The starting design is a nanobody that sits against a mostly helical patch of a Burkholderiales protein annotated as "pathogenicity locus", possibly a single domain of it. Every structure and every change in binding here comes from computation, not measurement.

Target sequence: MPDLMSHASSTASPRFADAERRHLLKTPGLGPIVIERLEAAGISSMATLHRLGVETVVCALCTPGTNLAWRNRRNALQQALTSYLHRSGA

Starting nanobody: QVQLQESGGGLVQPGGSLRLSCTASESILSFLIMGWYRQISGKERELVARIYRNGVTTDYSDSVKGRFTITRDNTKNTVYLQMNSLKRGDTAVYYCNALRVRNNVPADIWGQGTQVTVSS

Structure prediction before any mutation:
Amino acid sequence: MPDLMSHASSTASPRFADAERRHLLKTPGLGPIVIERLEAAGISSMATLHRLGVETVVCALCTPGTNLAWRNRRNALQQALTSYLHRSGA
Amino acid sequence: QVQLQESGGGLVQPGGSLRLSCTASESILSFLIMGWYRQISGKERELVARIYRNGVTTDYSDSVKGRFTITRDNTKNTVYLQMNSLKRGDTAVYYCNALRVRNNVPADIWGQGTQVTVSS
Repeated sequence: MPDLMSHASSTASPRFADAERRHLLKTPGLGPIVIERLEAAGISSMATLHRLGVETVVCALCTPGTNLAWRNRRNALQQALTSYLHRSGA
Repeated sequence: QVQLQESGGGLVQPGGSLRLSCTASESILSFLIMGWYRQISGKERELVARIYRNGVTTDYSDSVKGRFTITRDNTKNTVYLQMNSLKRGDTAVYYCNALRVRNNVPADIWGQGTQVTVSS
């Protein structure tokens, strides 16, 4: 299993810094797929997430009409953002 | 004000193909997601396919996987839906949708819809 990051065509969007990725992954309800979708939409930092707001970002992550999934994702993103801001003293 | 213009709908026989186009009235470089939804008569509007800003990440409903392909051409401000192996159950009004963010102001933009009818 030698090369986990072998992505031959790396013209993809920027990625979260490792520390921010670890922070997101520690949040219940946020997994690698959610982070991938944030990055695919062009959201690759906690600063960008904060600036856009959770409501905007959740639209990028959820299928319309799936109310439970939308609410769960919204709550998880808000928890991650709140804890990030508390750590940074912002 | 951003507008989305759909085209390419029409009447087609089962097994046939159509390509839908959705062109924005401004650059789509900063649009986070663009995609297609459909409303089958008597049902709620449902996701068909969407493509993310990076131009390669996509989501498809299970009912269209393997038959439909969404692509994004930023130079033409257009998103395409190639629909192959069409079935009668694909008959619906298809709507283009985009999540645009400009100056940190989000907008959820919808087109007017284009009819696709699959019938012999």

Residues are numbered sequentially along each chain, with no antibody numbering scheme. The binder's CDR2 lies across target R37, A40 and A41, while CDR3 reaches target R51, L52, T56 and C59. Binder I33 in CDR1 rests on target A60, and framework residues Y37 and L47 meet target P64 and T63. Swaps are always in the binder, and each mutant is built on and compared with the running best, initially the starting design.

We begin with L32R in CDR1, where leucine only grazes target A41, I43 and L52. Predicted binding strength is lower than for the running best. The arginine hydrogen-bonds to the backbone of target A41 and G42, but binder Y52 loses its hydrogen bond to target A60 and binder L99 leaves target C59. The new contacts may not repay those losses.

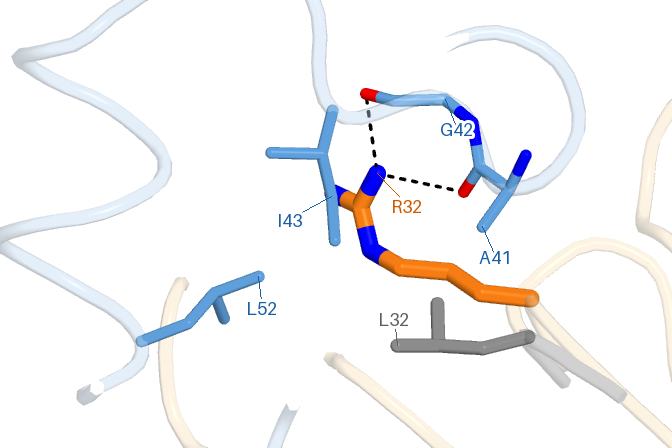
L32R near target A41, G42, I43 and L52, with the old side chain gray, the new one orange and target residues blue. Only one of the repeated predictions is pictured each time, with dashes for its possible hydrogen bonds; the text follows the consensus of the predictions, so the two can differ.

R50E/R53Y/N54D alters CDR2. Binder R50 hydrogen-bonds to the backbone of target C62, while R53 and N54 make backbone-to-backbone hydrogen bonds with target A40. The predicted consequence for complex formation is a large loss. No reliable pose emerges. The sharp shift toward negative charge may matter, but the swaps cannot be separated.

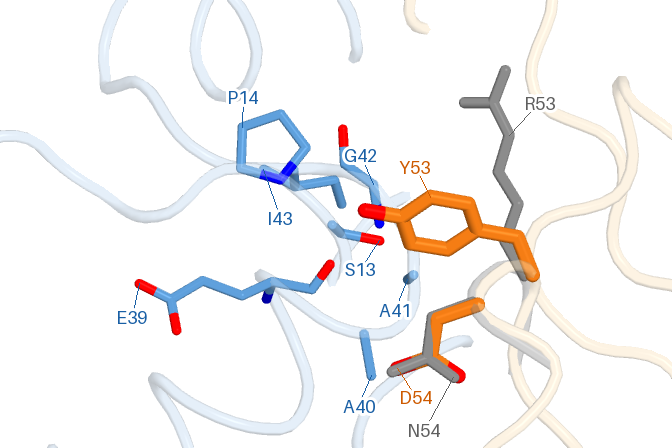
R53Y and N54D laid onto the earlier pose, near target E39, A40 and A41.

L32A shortens the leucine that brushes target A41, I43 and L52. This is likely a poorer binder than the running best. Alanine settles against target A41, the pose shifts, and the same Y52 and L99 contacts disappear as with arginine. Leucine may help position the surrounding binder residues.

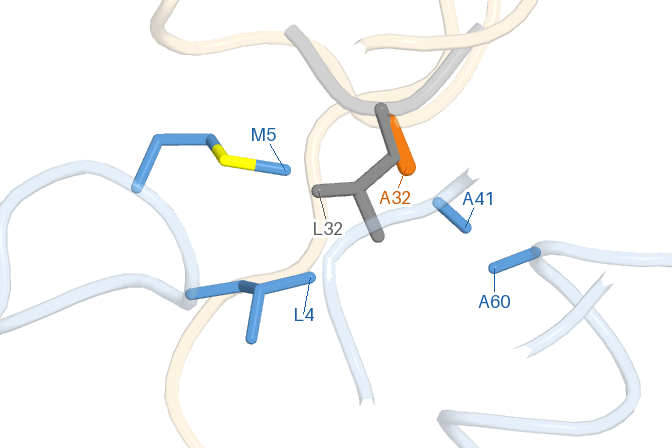
L32A near target A41 and A60, with the old binder laid onto the new pose.

L32A/N54D/T57Y changes that leucine along with N54, which touches target A40, and T57, which leans on target R37 and A40. The combination is predicted to be strongly affinity-reducing. Its placement is too uncertain to read contacts from. L32A is unfavorable alone, and the CDR2 swaps probably add to the cost.

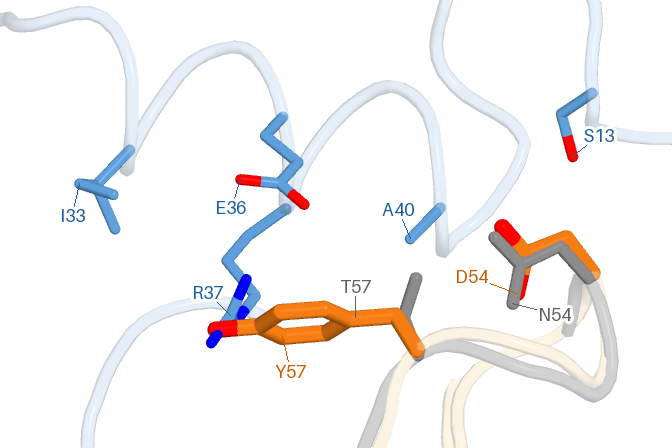
T57Y and N54D laid onto the earlier pose, near target E36, R37 and A40.

Y52L/N54D/T57N also changes N54 and T57, together with the tyrosine that covers target R37, A40 and A41 and hydrogen-bonds to the backbone of target A60. The modelled interaction loses much of its strength against the running best. There is no trustworthy pose, perhaps because every swap disturbs the grip around target A40.

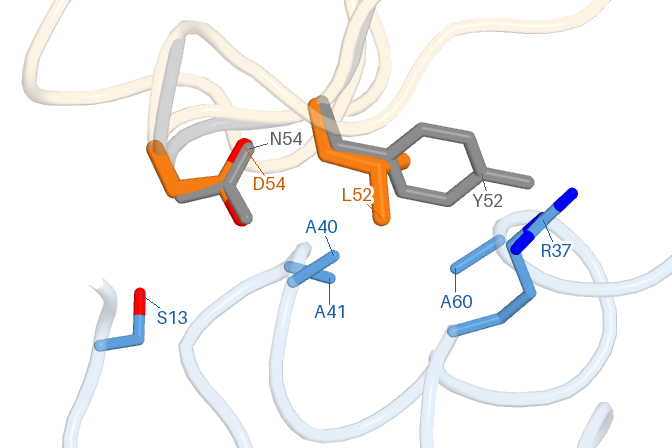
Y52L and N54D laid onto the earlier pose, near target R37, A40, A41 and A60.

L32I exchanges the leucine skimming target A41, I43 and L52 for its isomer. Computed binding strength falls below that of the running best. Isoleucine makes only faint contact with target A41 and A60. Since size and hydrophobicity are preserved, side-chain shape seems to matter, possibly to the loop's conformation.

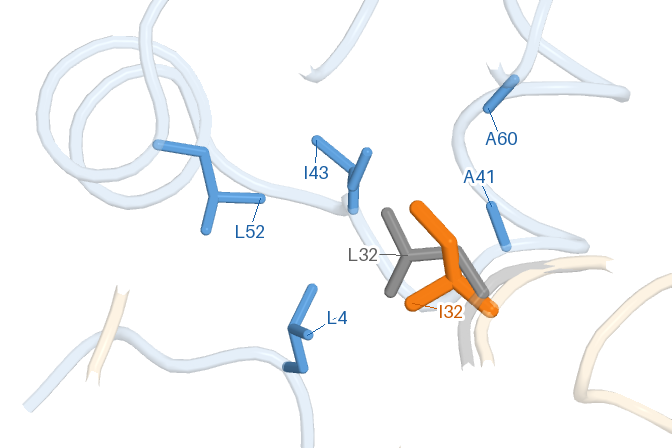
L32I near target A41, I43, L52 and A60.

D59Y replaces the CDR2 aspartate that forms a salt bridge with target R37. For complex formation, the prediction is a loss. Tyrosine finds no lasting partner, and binder T57 also loses touch with target R37. The negative charge probably both attracts that flexible arginine and holds it in place.

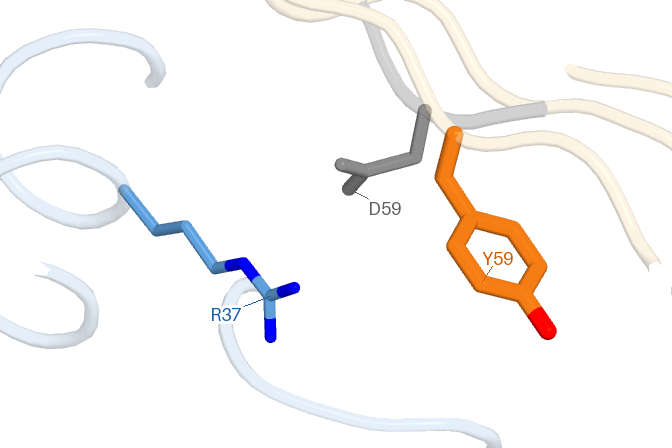
D59Y beside target R37.

R50W/N54V/N104Q changes the residues that hydrogen-bond to target C62, A40 and R51, respectively. The mutant is likely a far poorer binder than the running best. It cannot be placed with confidence. Disturbing polar contacts in both CDR2 and CDR3 may be too much, though no single swap can be blamed.

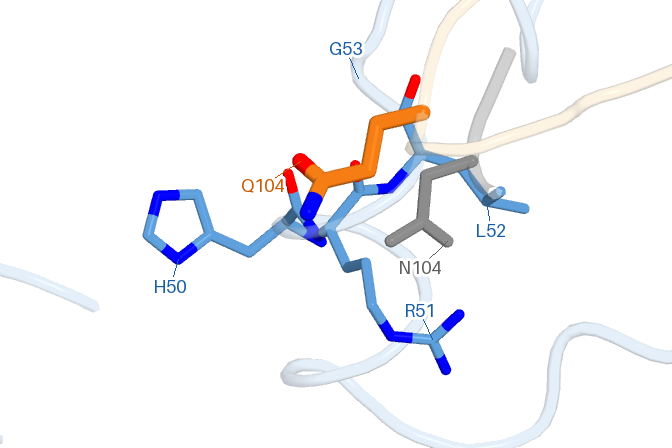
N104Q laid onto the earlier pose, near target H50, R51 and L52.

Y52L on its own removes the ring lying over target R37, A40 and A41, and the hydrogen bond to target A60. The swap is predicted to be affinity-reducing. The binder adopts another pose, with leucine against target C59. A broad aromatic face probably suits the shallow alanine surface better than a branched side chain.

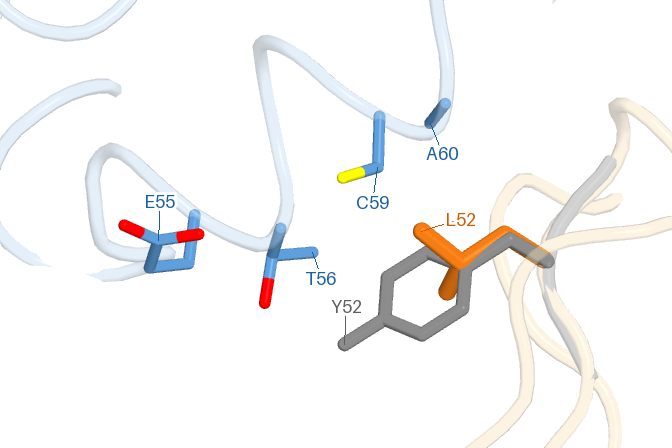
Y52L near target T56, C59 and A60, with the old binder laid onto the new pose.

T58S/L99V/V101A trims T58, which grazes target R37, and the CDR3 residues L99 and V101, which rest on target C59 and L52. The modelled interaction keeps roughly the strength of the running best, so the swaps are not adopted. The pose is different: serine has no stable contact, while valine and alanine lightly touch target L52. The rearrangement may offset the lost packing.

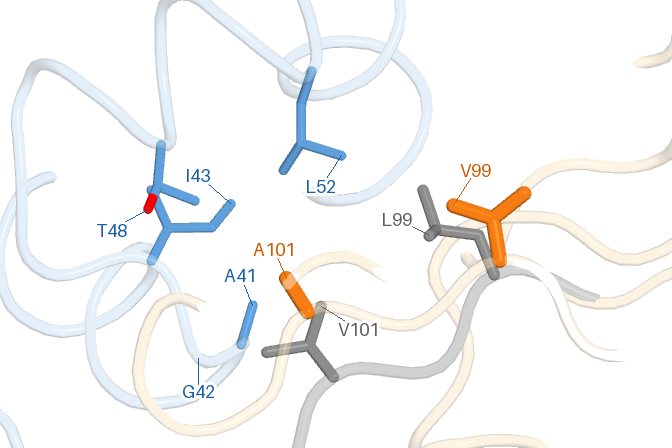
V101A and L99V near target A41, I43 and L52, with the old binder laid onto the new pose.

L32Y puts a ring where leucine lightly meets target A41, I43 and L52. Predicted binding strength is lower than for the running best. Tyrosine presses against those same residues, so contacts do not explain the result. Leucine remains preferred over larger, smaller and isomeric replacements, perhaps for its fit within the binder.

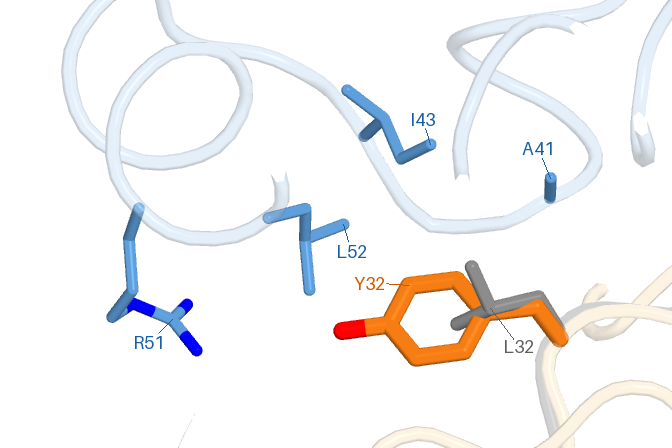
L32Y near target A41, I43, R51 and L52.

L99I moves the branch point of the side chain resting on target C59. The computed effect on complex formation is about nil, and the starting design remains the running best. Isoleucine meets target A60 in a shifted pose. Binder Y37 gains a hydrogen bond to target T63, while binder R50 and Y52 lose theirs to target C62 and A60. Gains and losses plausibly cancel.

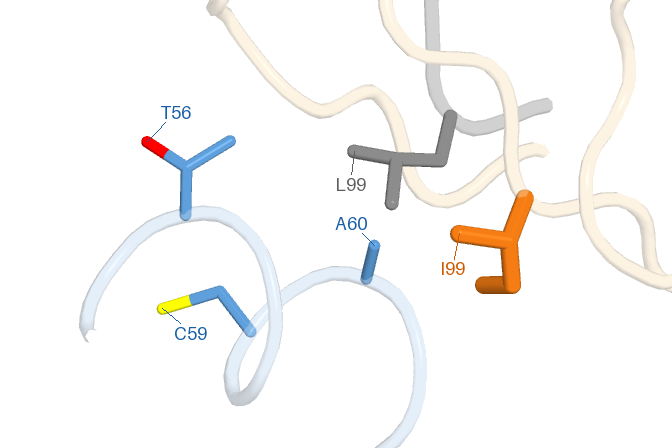
L99I near target T56, C59 and A60.

L32A/Y52E/N104P changes the leucine near target A41, the tyrosine over target R37, A40 and A41, and the asparagine bonded to target R51. This is likely a much poorer binder than the running best. No dependable pose is found. Glutamate seems ill suited to a nonpolar patch and proline cannot donate a hydrogen bond, but their separate effects are unknown.

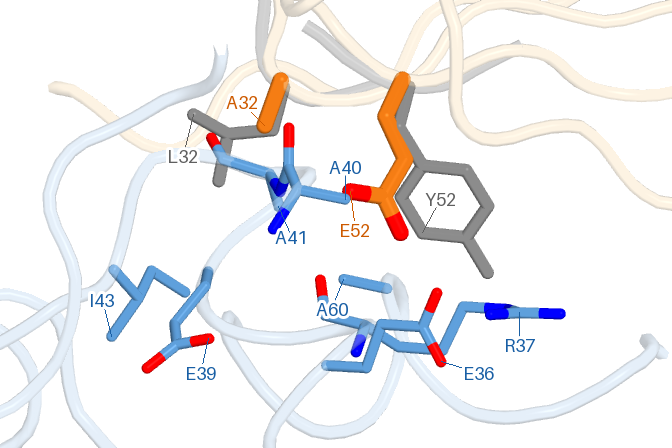
Y52E and L32A laid onto the earlier pose, near target R37, A40, A41 and A60.

V105I/A107S/D108N changes CDR3 residues that have no steady contact with the target. The combination is predicted to be affinity-enhancing and becomes the running best. The new side chains also stay clear of the target, while binder L32 moves against target A41 and I43 and binder L99 leaves target C59. The benefit is presumably indirect, through loop shape or the removed negative charge, and belongs to the set as a whole.

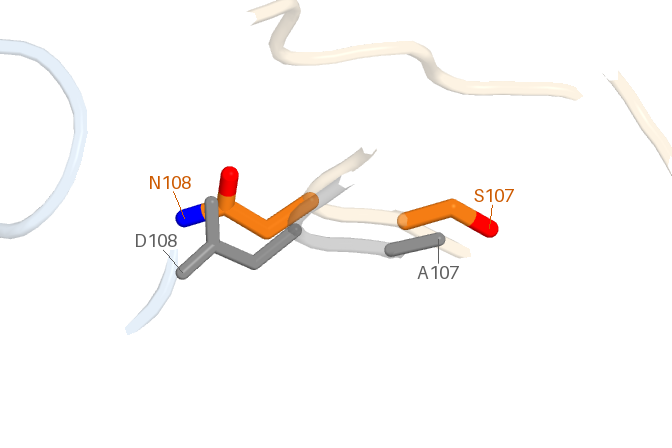
D108N and A107S, with no target residue close enough to be drawn.

I33V removes a methyl group from the CDR1 residue resting on target A60. The modelled interaction gains strength over the running best, and this swap is carried forward with the CDR3 set. Valine keeps that contact, and binder L99 returns to target C59. The smaller side chain may let the surfaces settle together more comfortably.

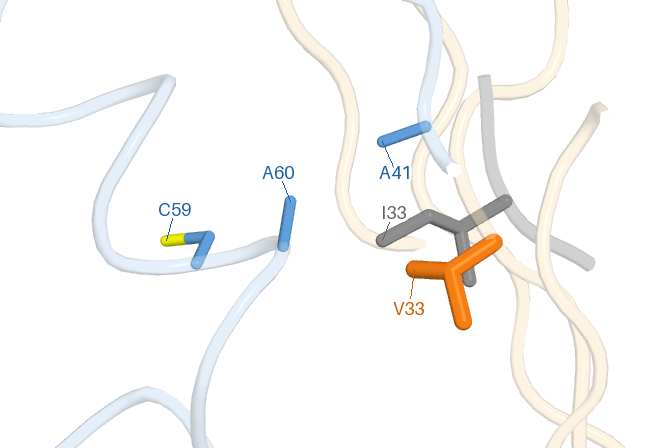
I33V near target A41, C59 and A60.

Y52A strips away the ring that still covers target R37, A40 and A41. Expected binding strength is far lower than for the running best. Alanine reaches only target A40, and binder D59 loses its packing against target R37. Binder R50 gains hydrogen bonds to the backbone of target C59 and C62, but these apparently cannot replace the aromatic surface.

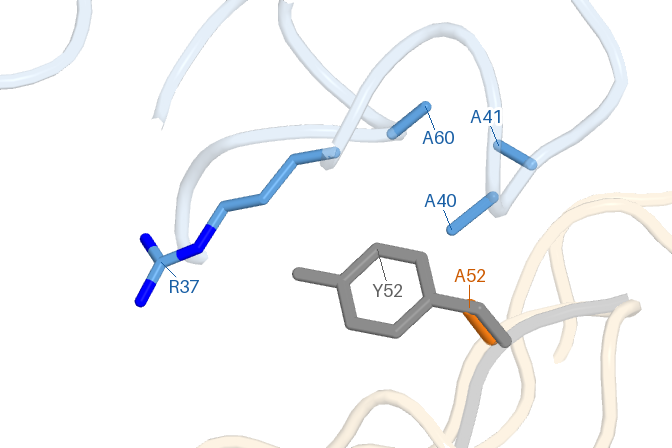
Y52A near target R37, A40, A41 and A60.

L32G/T58I/N104D changes L32, lightly touching target A41, I43 and L52; T58, grazing target R37; and N104, hydrogen-bonded to target R51. The predicted result for complex formation is a large loss. The pose shifts, glycine and isoleucine offer little or no contact, and aspartate forms no salt bridge with target R51. Binder L99 and P106 also leave target C59 and T56. A looser CDR1 and the lost hydrogen bond could both contribute.

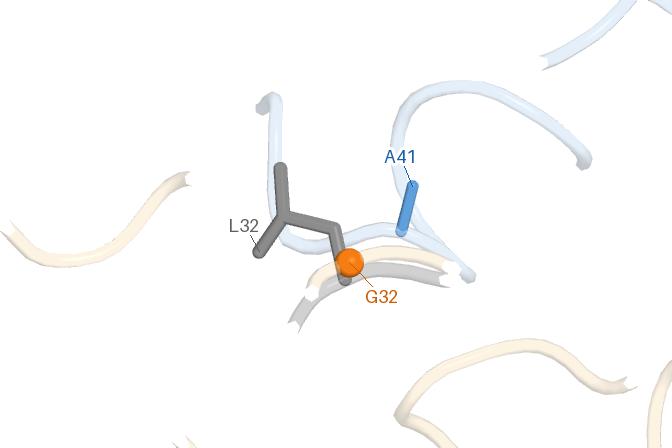
L32G near target A41, with the old binder laid onto the new pose.

V33L/N54K/D59Q changes the residues that meet target A60, A40 and R37, respectively. The mutant is likely on par with the running best and is not kept. In a different pose, leucine brushes target T56 and glutamine has no steady partner, while lysine lies against target A60 and L61 and bonds backbone to backbone with A60. This arrangement may compensate for the missing salt bridge.

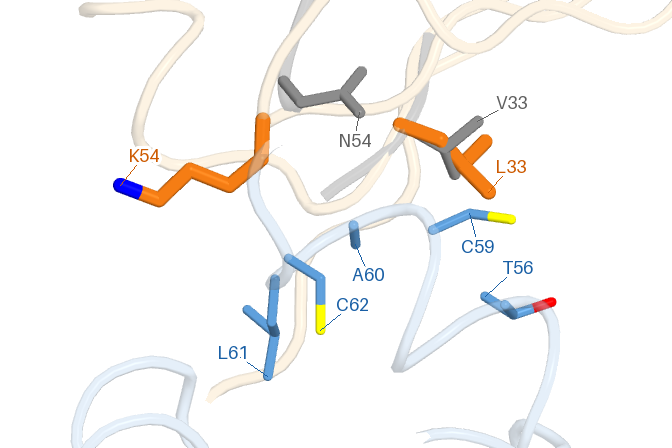
N54K and V33L near target T56, A60 and L61, with the old binder laid onto the new pose.

The best design overall is I33V/V105I/A107S/D108N. It is predicted to bind far better than the start, with moderate confidence in the modelled interface.

Final nanobody: QVQLQESGGGLVQPGGSLRLSCTASESILSFLVMGWYRQISGKERELVARIYRNGVTTDYSDSVKGRFTITRDNTKNTVYLQMNSLKRGDTAVYYCNALRVRNNIPSNIWGQGTQVTVSS

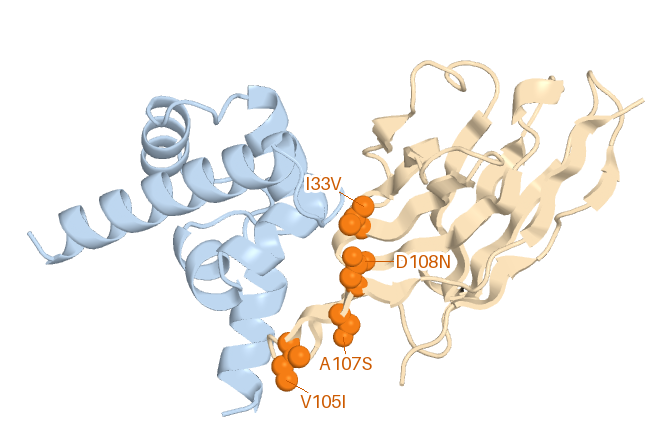
The final complex, with the target pale blue, the binder pale orange and the side chains that differ from the start as orange spheres.

For this target, the predictions favor a CDR2 that grips target R37, A40 and A41. That means tyrosine at binder position 52, aspartate at 59 for the salt bridge, and binder R53, N54 and T57 left in place around target A40. Around target C59 and A60, they favor compact hydrophobic side chains: valine at binder 33, and leucine or isoleucine at 99. Binder N104 and P106 hold target R51 and T56, while binder R50 and Y37 hydrogen-bond to target L61 and T63, although none of these is tested alone.

The predictions also favor keeping binder L32 despite its light contact, and adopting I105, S107 and N108 together. They argue against shrinking binder Y52, replacing D59 by itself, or changing several hydrogen-bonding residues at once. Every mutant containing N54D fares badly, but always alongside other swaps, so that swap is only a suspect.